Design review of a minibinder against flagellar FliJ

The binder covered a surface of the flagellar protein FliJ from Burkholderiales formed by two helical stretches, one near the N-terminus and one much later in the chain. Leucines and alanines gave this surface a nonpolar middle, bordered by arginines and glutamates. All structures and binding effects described here were computed, and none was measured.

Target sequence: MSLNSIALLQTLLQRAESERDTAALALRQAEGLVAQAEQQGQALHTYRGEYDQRWTAHFRTAGTPELLHCHRGFGQRLDQAIAHHQVNTQHLGNRVQQARSLLLAREQRVAAVRKLIERRQAELQAIANRRDQRSTDEAAQRAASAQRGQHPLAAAAR

Starting binder, 73 residues: MSAEEARRRLKRILRRMLYRMVGGPAPESTIDLLADFLVESPEILEKALKGLSPREAREARRYVEILRRARAR

In silico complex, binder last:
């Protein structure tokens, strides 16, 4: 029965560790997506600024009503794309926070199971120590009885 | 019986089993974890049943089956 109880706790630990590792991988993956989204956002902001410079230069040399309308329409679509990207990046950031909370919970479960295994091991050690103490006491009692029966006056002379 | 009641009764059995195993109260988080894994893993269930009386084992199997059905929805 004792070996089966340790096997249960070790199986539980292995499962909890596997779930912790899965949560850790999911967090790294979510962080990677945020990092990629942040890089893409920076590239969009840079491109937006370059577009403004080209639009300003082009308007000075060839500013027709049709051309101005096209440039403003594209700028508006670009602003919409930047805004949608910012919302998506925020959603990815929220997923990172959820993954961090899950990983923390999984780490706490692993720690709880490890502590329970330590308590079980300590209980088994205490049982073994009590058995060893009884065996030692019984051997000492047999030795004392044999000594007392053979040499009682010799013990008293010393 | 409801899934909530089945879980409470399962946890009561597991709390007693862990108490016998480690000589004192187990953390509630560990009891919750064991209950969840019994529902998810036939391997962990069979190992846990070896630590239970025949009556406790029959009850635990019934509660786990109720909880598995509730998850399948």
């Amino acid at each position: 029965m004792s070996l089966n109880s340790i096997a249960l706790l070790q199986t539980l630990l292995q499962r909890a560790e596997s779930e912790r590792d899965t949560a850790a991988l999911a967090l790294r993956q979510a962080e990677g997506l945020v990092a990629q989204a942040e890089q893409q956002g920076q590239a969009l902001h840079t491109y937006r600024g370059e577009y403004d410079q080209r639009w300003t230069a082009h308007f000075r040399t060839a500013g027709t009503p049709e051309l101005l309308h096209c440039h403003r329409g594209f700028g508006q679509r670009l602003d919409q794309a930047i805004a949608h990207h910012q919302v998506n990046t925020q959603h990815l950031g929220n997923r990172v926070q959820q993954a961090r909370s899950l990983l923390l919970a999984r780490e706490q479960r692993v720690a709880a199971v490890r502590k329970l295994i330590e308590r079980r091991q300590a209980e088994l050690q205490a049982i073994a120590n009590r058995r060893d103490q009884r065996s030692t006491d019984e051997a000492a009692q047999r030795a004392a009885s044999a000594q007392r029966g053979q040499h009682p006056l010799a013990a008293a002379a010393r | 019986m409801s899934a909530e009641e089945a879980r409470r009764r399962l946890k009561r059995i597991l709390r007693r089993m862990l108490y016998r195993m480690v000589g004192g109260p187990a953390p509630e988080s560990t009891i919750d974890l064991l209950a969840d894994f019994l529902v998810e893993s036939p391997e962990i269930l069979e190992k846990a049943l070896k630590g239970l009386s025949p009556r406790e084992a029959r009850e635990a199997r019934r509660y786990v089956e109720i909880l598995r059905r509730a998850r399948a929805r």

At the start, the binder's first helix set M21 against target S5, L9 and R120, and V22 against target L116, R119 and R120. Its second helix laid F37 across target L12, R15, A16 and E19, and its third reached target L8, T11 and R15. Each trial mutated the binder, starting from the best design so far.

In trial 1, K47G, predicted affinity fell relative to the starting design. Binder K47, in the third helix, had hydrogen-bonded to target T11, and the variant could not be placed reliably. Glycine removes that side chain and also tends to destabilize helices, so either effect may have contributed.

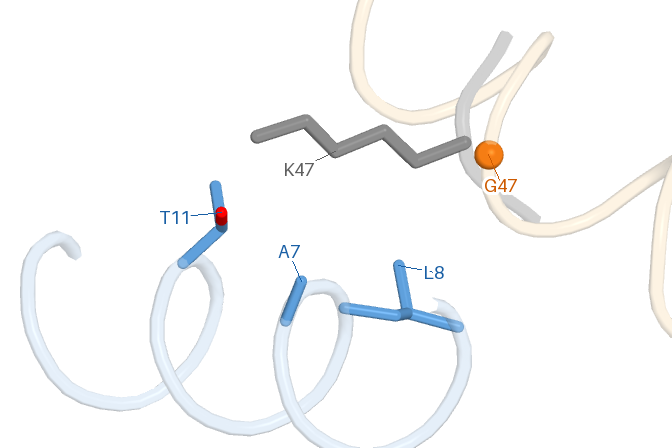
Binder K47G near target A7, L8 and T11, with the old side chain in gray, the new residue in orange and the target's residues in blue. Each close-up shows one of several predicted models, with close polar atoms joined by dashes; the text goes by what most predictions agree on, which may be fewer bonds.

The M21I and P25Y form in trial 2 was predicted to perform worse than the starting design. Binder I21 kept methionine's contacts with target S5 and R120 but lost L9, while Y25, in the loop, retained the backbone hydrogen bond to target R119. The shorter, branched isoleucine may have lacked the necessary reach, though the mutations were not separated.

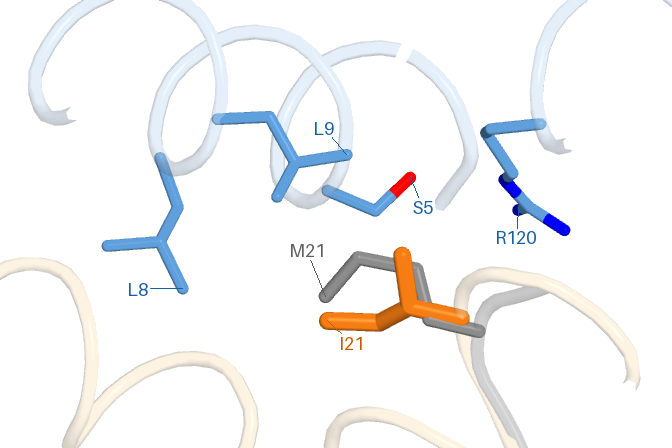
Binder M21I with target S5, L8, L9 and R120.

Introducing V22E in trial 3 gave much looser predicted binding. The valine had rested against target L116, R119 and R120, and no dependable binding arrangement emerged without it. Nearby arginines might seem to invite a glutamate, but this position probably met their nonpolar stems and the leucine, where burying a charge is costly.

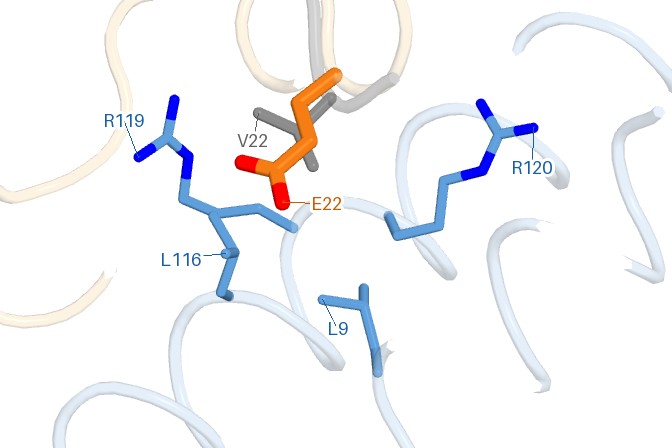
Binder V22E laid onto the earlier design's pose, with target L9, L116, R119 and R120.

For the L18M variant in trial 4, computed affinity dropped below that of the start. Binder L18, in the first helix, had only grazed target L9 and L116, yet the variant's placement was uncertain. Such light contacts explained little, and the leucine may have helped support the binder's own fold.

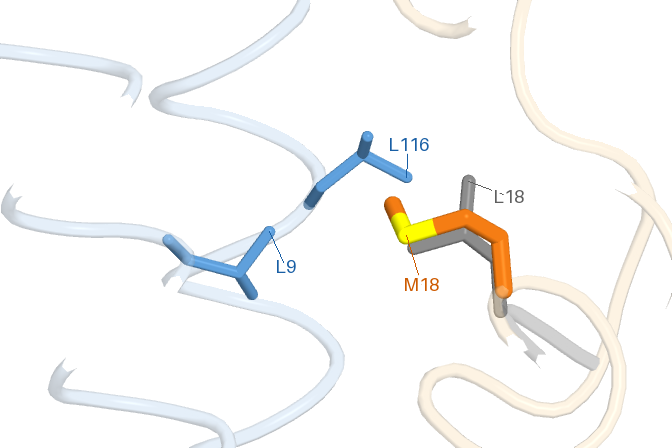
Binder L18M beside target L9 and L116.

The L34A and E40A form in trial 5 was modelled as on a par with the start and was not kept. Binder position 34 lost its contact with target L12. Position 40 gave up a salt bridge to target R15, but also shed a negative charge close to target E19. These effects may have offset each other, or neither side chain contributed much.

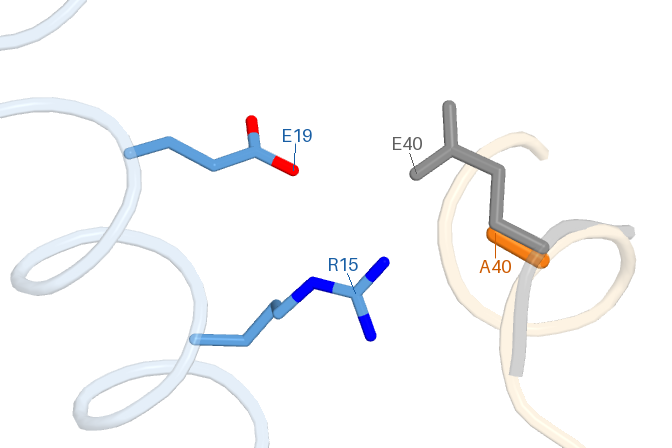
Binder E40A with target R15 and E19.

With M21Y and V22K introduced in trial 6, predicted binding was far looser. The original pair had spanned target S5, L9, L116, R119 and R120, whereas the variant had no trustworthy fit. A bulky ring may have crowded the site, and lysine may have been repelled by the target's arginines, but their shares could not be separated.

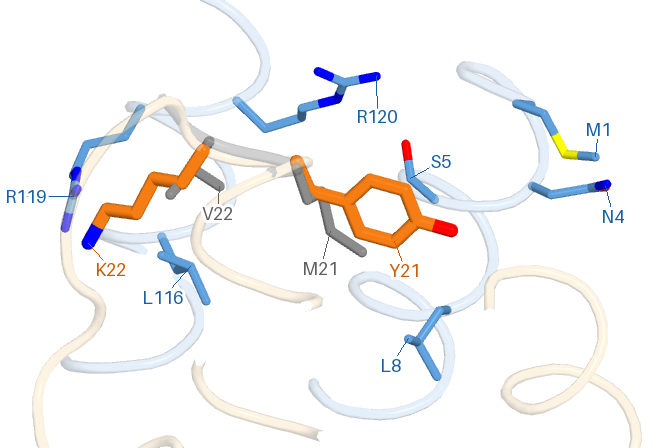
Binder M21Y and V22K laid onto the earlier design's pose, with target M1, N4, S5, L8, L116, R119 and R120.

For S29R in trial 7, predicted affinity rose above that of the start, and the mutation was carried forward. This second-helix position only brushed target A112, before and after. Contact with target L12 passed from binder L33 to I44, but the same shift had brought no gain in trial 5, so the contacts did not explain the improvement.

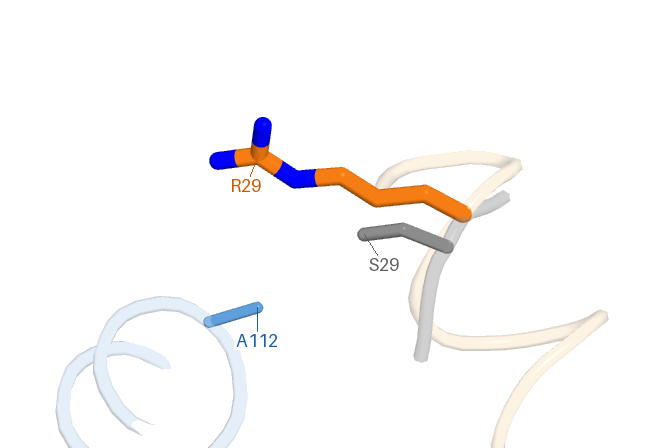
Binder S29R beside target A112.

The R73Q form in trial 8 was predicted to perform about as well as the best design so far and was not retained. Neither arginine nor glutamine at the binder's last position made lasting contact with the target, consistent with this charge mattering little.

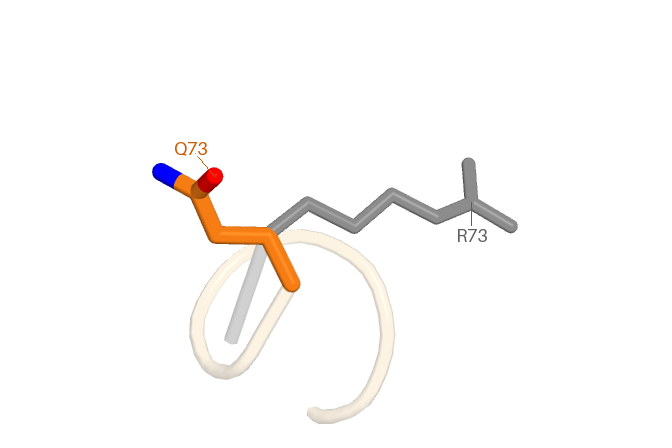
Binder R73Q, with no target residue close enough to be drawn.

Introducing M21E in trial 9 loosened modelled binding greatly. Methionine had lain against target S5, L9 and R120, and the glutamate variant could not be positioned with confidence. This single mutation suggested that the site needed a nonpolar side chain, despite the arginine beside it.

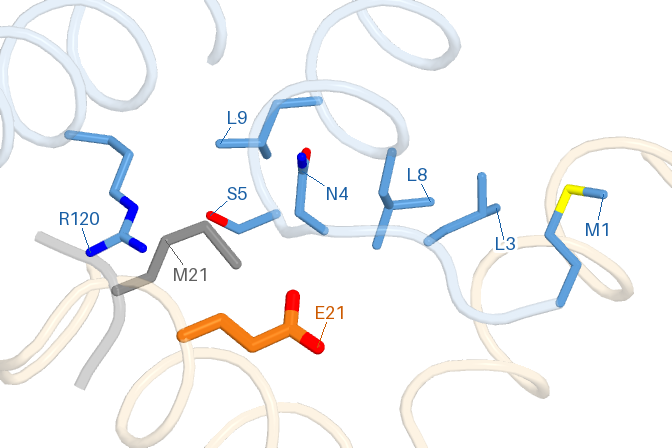
Binder M21E with target M1, L3, N4, S5, L8, L9 and R120.

For M21K with F37Q in trial 10, predicted affinity fell far below that of the best design so far. Binder M21 had occupied the site by target L9, and F37 had covered target L12, R15, E19 and R109. No reliable complex was obtained, plausibly because both nonpolar contacts became polar at once, though neither mutation was tested alone.

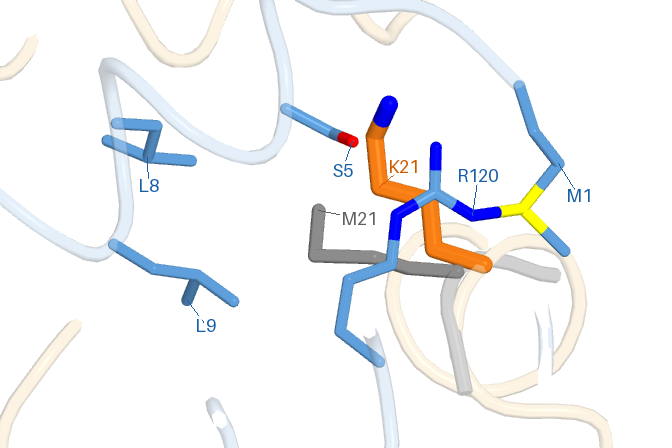
Binder M21K laid onto the earlier design's pose, with target M1, S5, L8, L9 and R120.

The L34V form in trial 11 was predicted to perform better than the best design so far, and L34V joined S29R. The smaller side chain in the second helix only skimmed target L12, where leucine had pressed against it. Binder E43 and K47 gained packing against target T11, while binder V22 lost target L116. Valine may have let the third helix settle differently. Smaller size alone was a doubtful explanation, since alanine here, alongside E40A, had brought no gain.

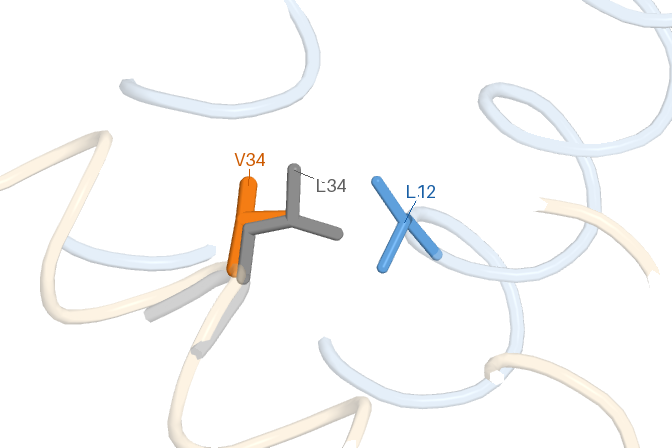
Binder L34V beside target L12.

With V22F introduced in trial 12, computed binding was much looser. Phenylalanine kept valine's contacts with target R119 and R120 and reached L116 as well, but binder L18 lost target L116 and binder K47 lost target L8. The ring may have wedged the surfaces apart, suggesting that size mattered here as well as nonpolar character.

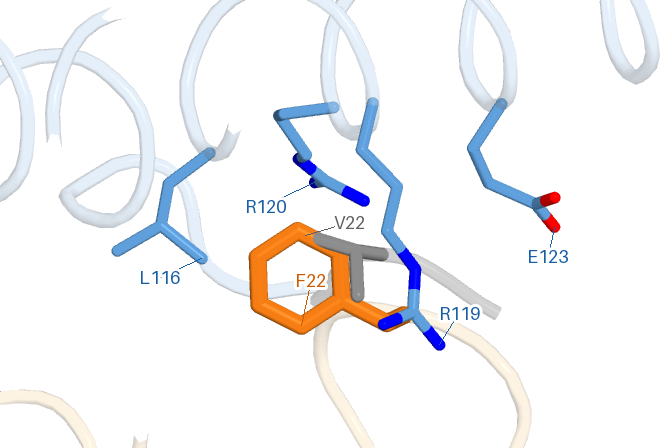
Binder V22F with target L116, R119, R120 and E123.

For T30S with F37I in trial 13, predicted affinity stayed level, and neither was kept. Binder S30 remained against target L116 and added a hydrogen bond to the backbone of target A112, while I37 held target L12 and R15 but lost A16. Elsewhere, binder M21 traded packing on target R120 for L8, and binder V22 and P27 gained target L116 and K115, respectively. Binder E43 lost target T11 and binder I44 lost target L12, so gains and losses may have balanced.

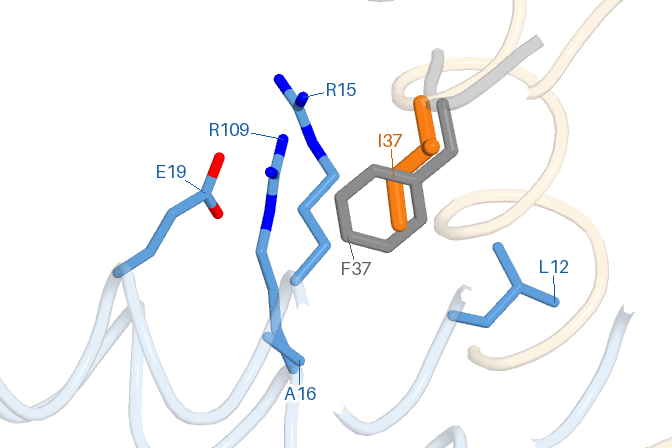
Binder F37I with target L12, R15, A16, E19 and R109.

The M21L form in trial 14 was modelled as on a par with the best design so far, which kept its methionine. Leucine preserved the packing against target S5, L9 and R120 without the backbone hydrogen bond to R120. Unlike isoleucine in trial 2, it still reached target L9, suggesting that filling this site mattered more than the hydrogen bond.

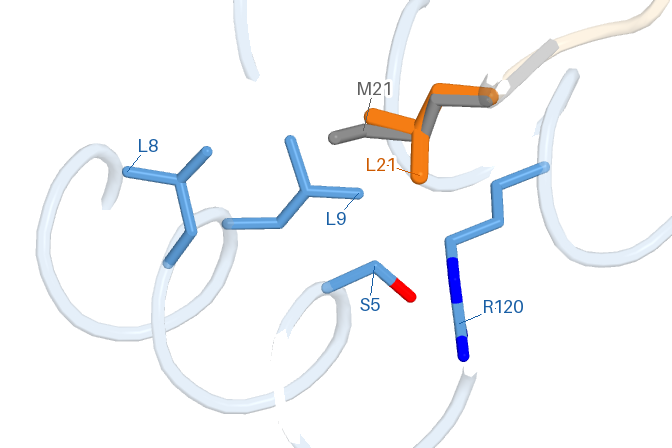
Binder M21L with target S5, L8, L9 and R120.

Introducing P25D in trial 15 left predicted binding steady, and proline stayed. This loop position bonded to target R119 through the backbone in both versions, which probably explained its tolerance. The new negative charge formed no salt bridge with that arginine.

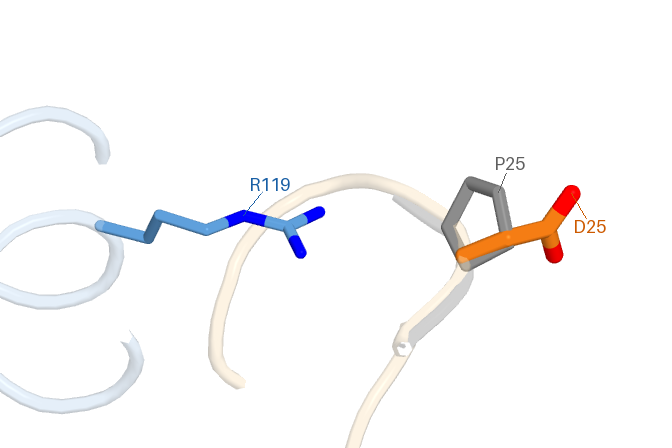
Binder P25D beside target R119.

For V22E in trial 16, now on the design carrying S29R and L34V, predicted affinity fell sharply. Valine had been resting on target R119 and R120, and the variant again lacked a credible placement. The improvements elsewhere evidently did not make a charge acceptable here.

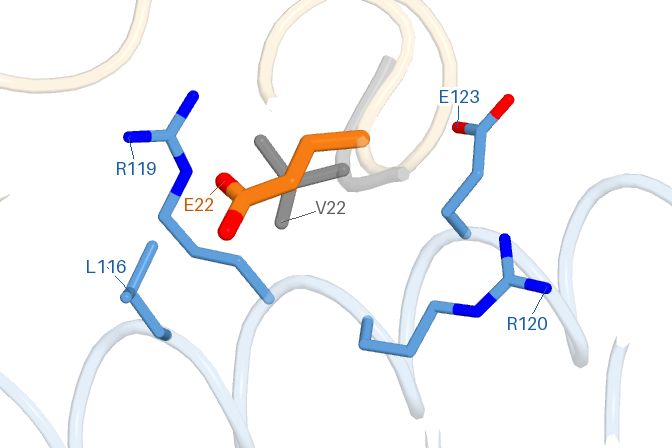
Binder V22E laid onto the earlier design's pose, with target L116, R119, R120 and E123.

The M21Y and I44D form in trial 17 was predicted to perform far worse than the best design so far. Binder I44 had sat against target T11, L12 and R15, and M21 against target S5, L9 and R120, but the variant's arrangement was uncertain. A charge beside target L12 and a large ring beside target L9 were both plausible causes, and neither was isolated.

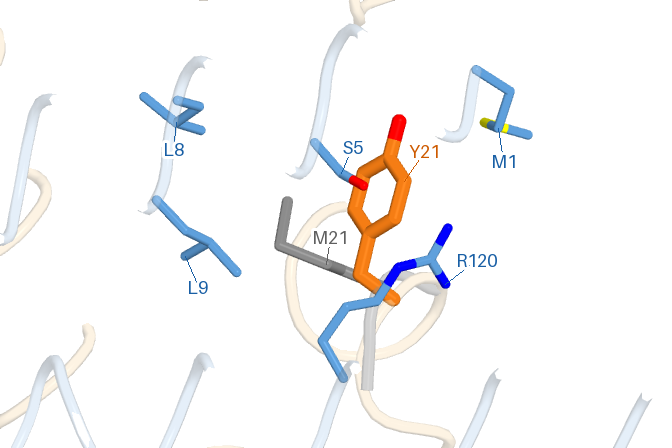
Binder M21Y laid onto the earlier design's pose, with target M1, S5, L8, L9 and R120.

Introducing F37M and G51V in trial 18 gave tighter predicted binding, and both were kept. Binder M37 retained target L12, R15 and A16 and added R109. In the third helix, V51 met target N4 and L8, where glycine had made no stable contact. Binder M21, V22 and L33 gained target L8, L116 and A112, respectively, while packing was lost between binder M21 and target R120, and between binder I44 and K47 and target T11. The flexible methionine, the added nonpolar surface of valine, or both may have produced the gain.

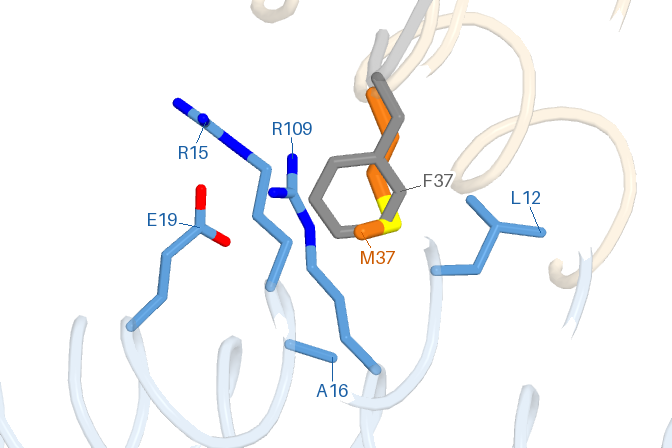
Binder F37M with target L12, R15, A16, E19 and R109.

The best design overall carried S29R, L34V, F37M and G51V. It was predicted to bind far better than the start, with a confidently modelled interface.

Final binder: MSAEEARRRLKRILRRMLYRMVGGPAPERTIDLVADMLVESPEILEKALKVLSPREAREARRYVEILRRARAR

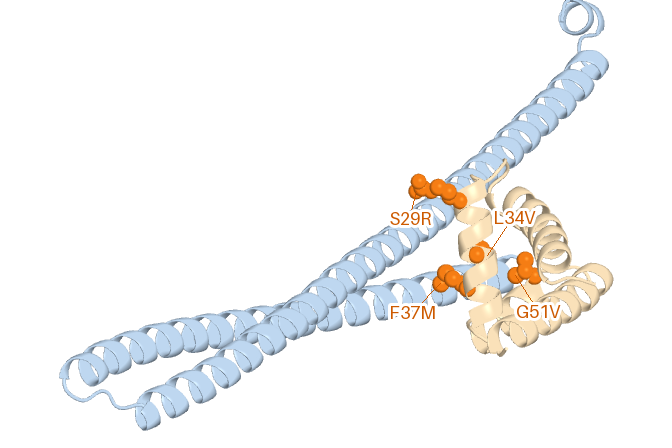
The whole final complex, with the target in pale blue, the binder in pale orange and the side chains that differ from the start as orange spheres.

The predictions favored a binder that covered target L8, L9, L12 and L116 with nonpolar side chains of moderate size. The clearest preferences were methionine or leucine at binder position 21 and a compact valine at 22, supported by leucine at 18 and by lysine at 47 bonded to target T11. Binder I44 covered target L12 and R15, and the loop at binder positions 24 and 25 held target R119 through backbone hydrogen bonds. Arginine at binder position 29 and valine at 34 each helped with little direct contact, while methionine at 37 and valine at 51 were favored as a pair. On the binder, the predictions argued against glutamate at 21 or 22, phenylalanine at 22, methionine at 18 and glycine at 47. Isoleucine, tyrosine or lysine at 21, lysine at 22, tyrosine at 25, glutamine at 37 and aspartate at 44 were disfavored too, though only tested in combinations. Despite the target's many arginines, no variant with an added acidic side chain improved predicted binding.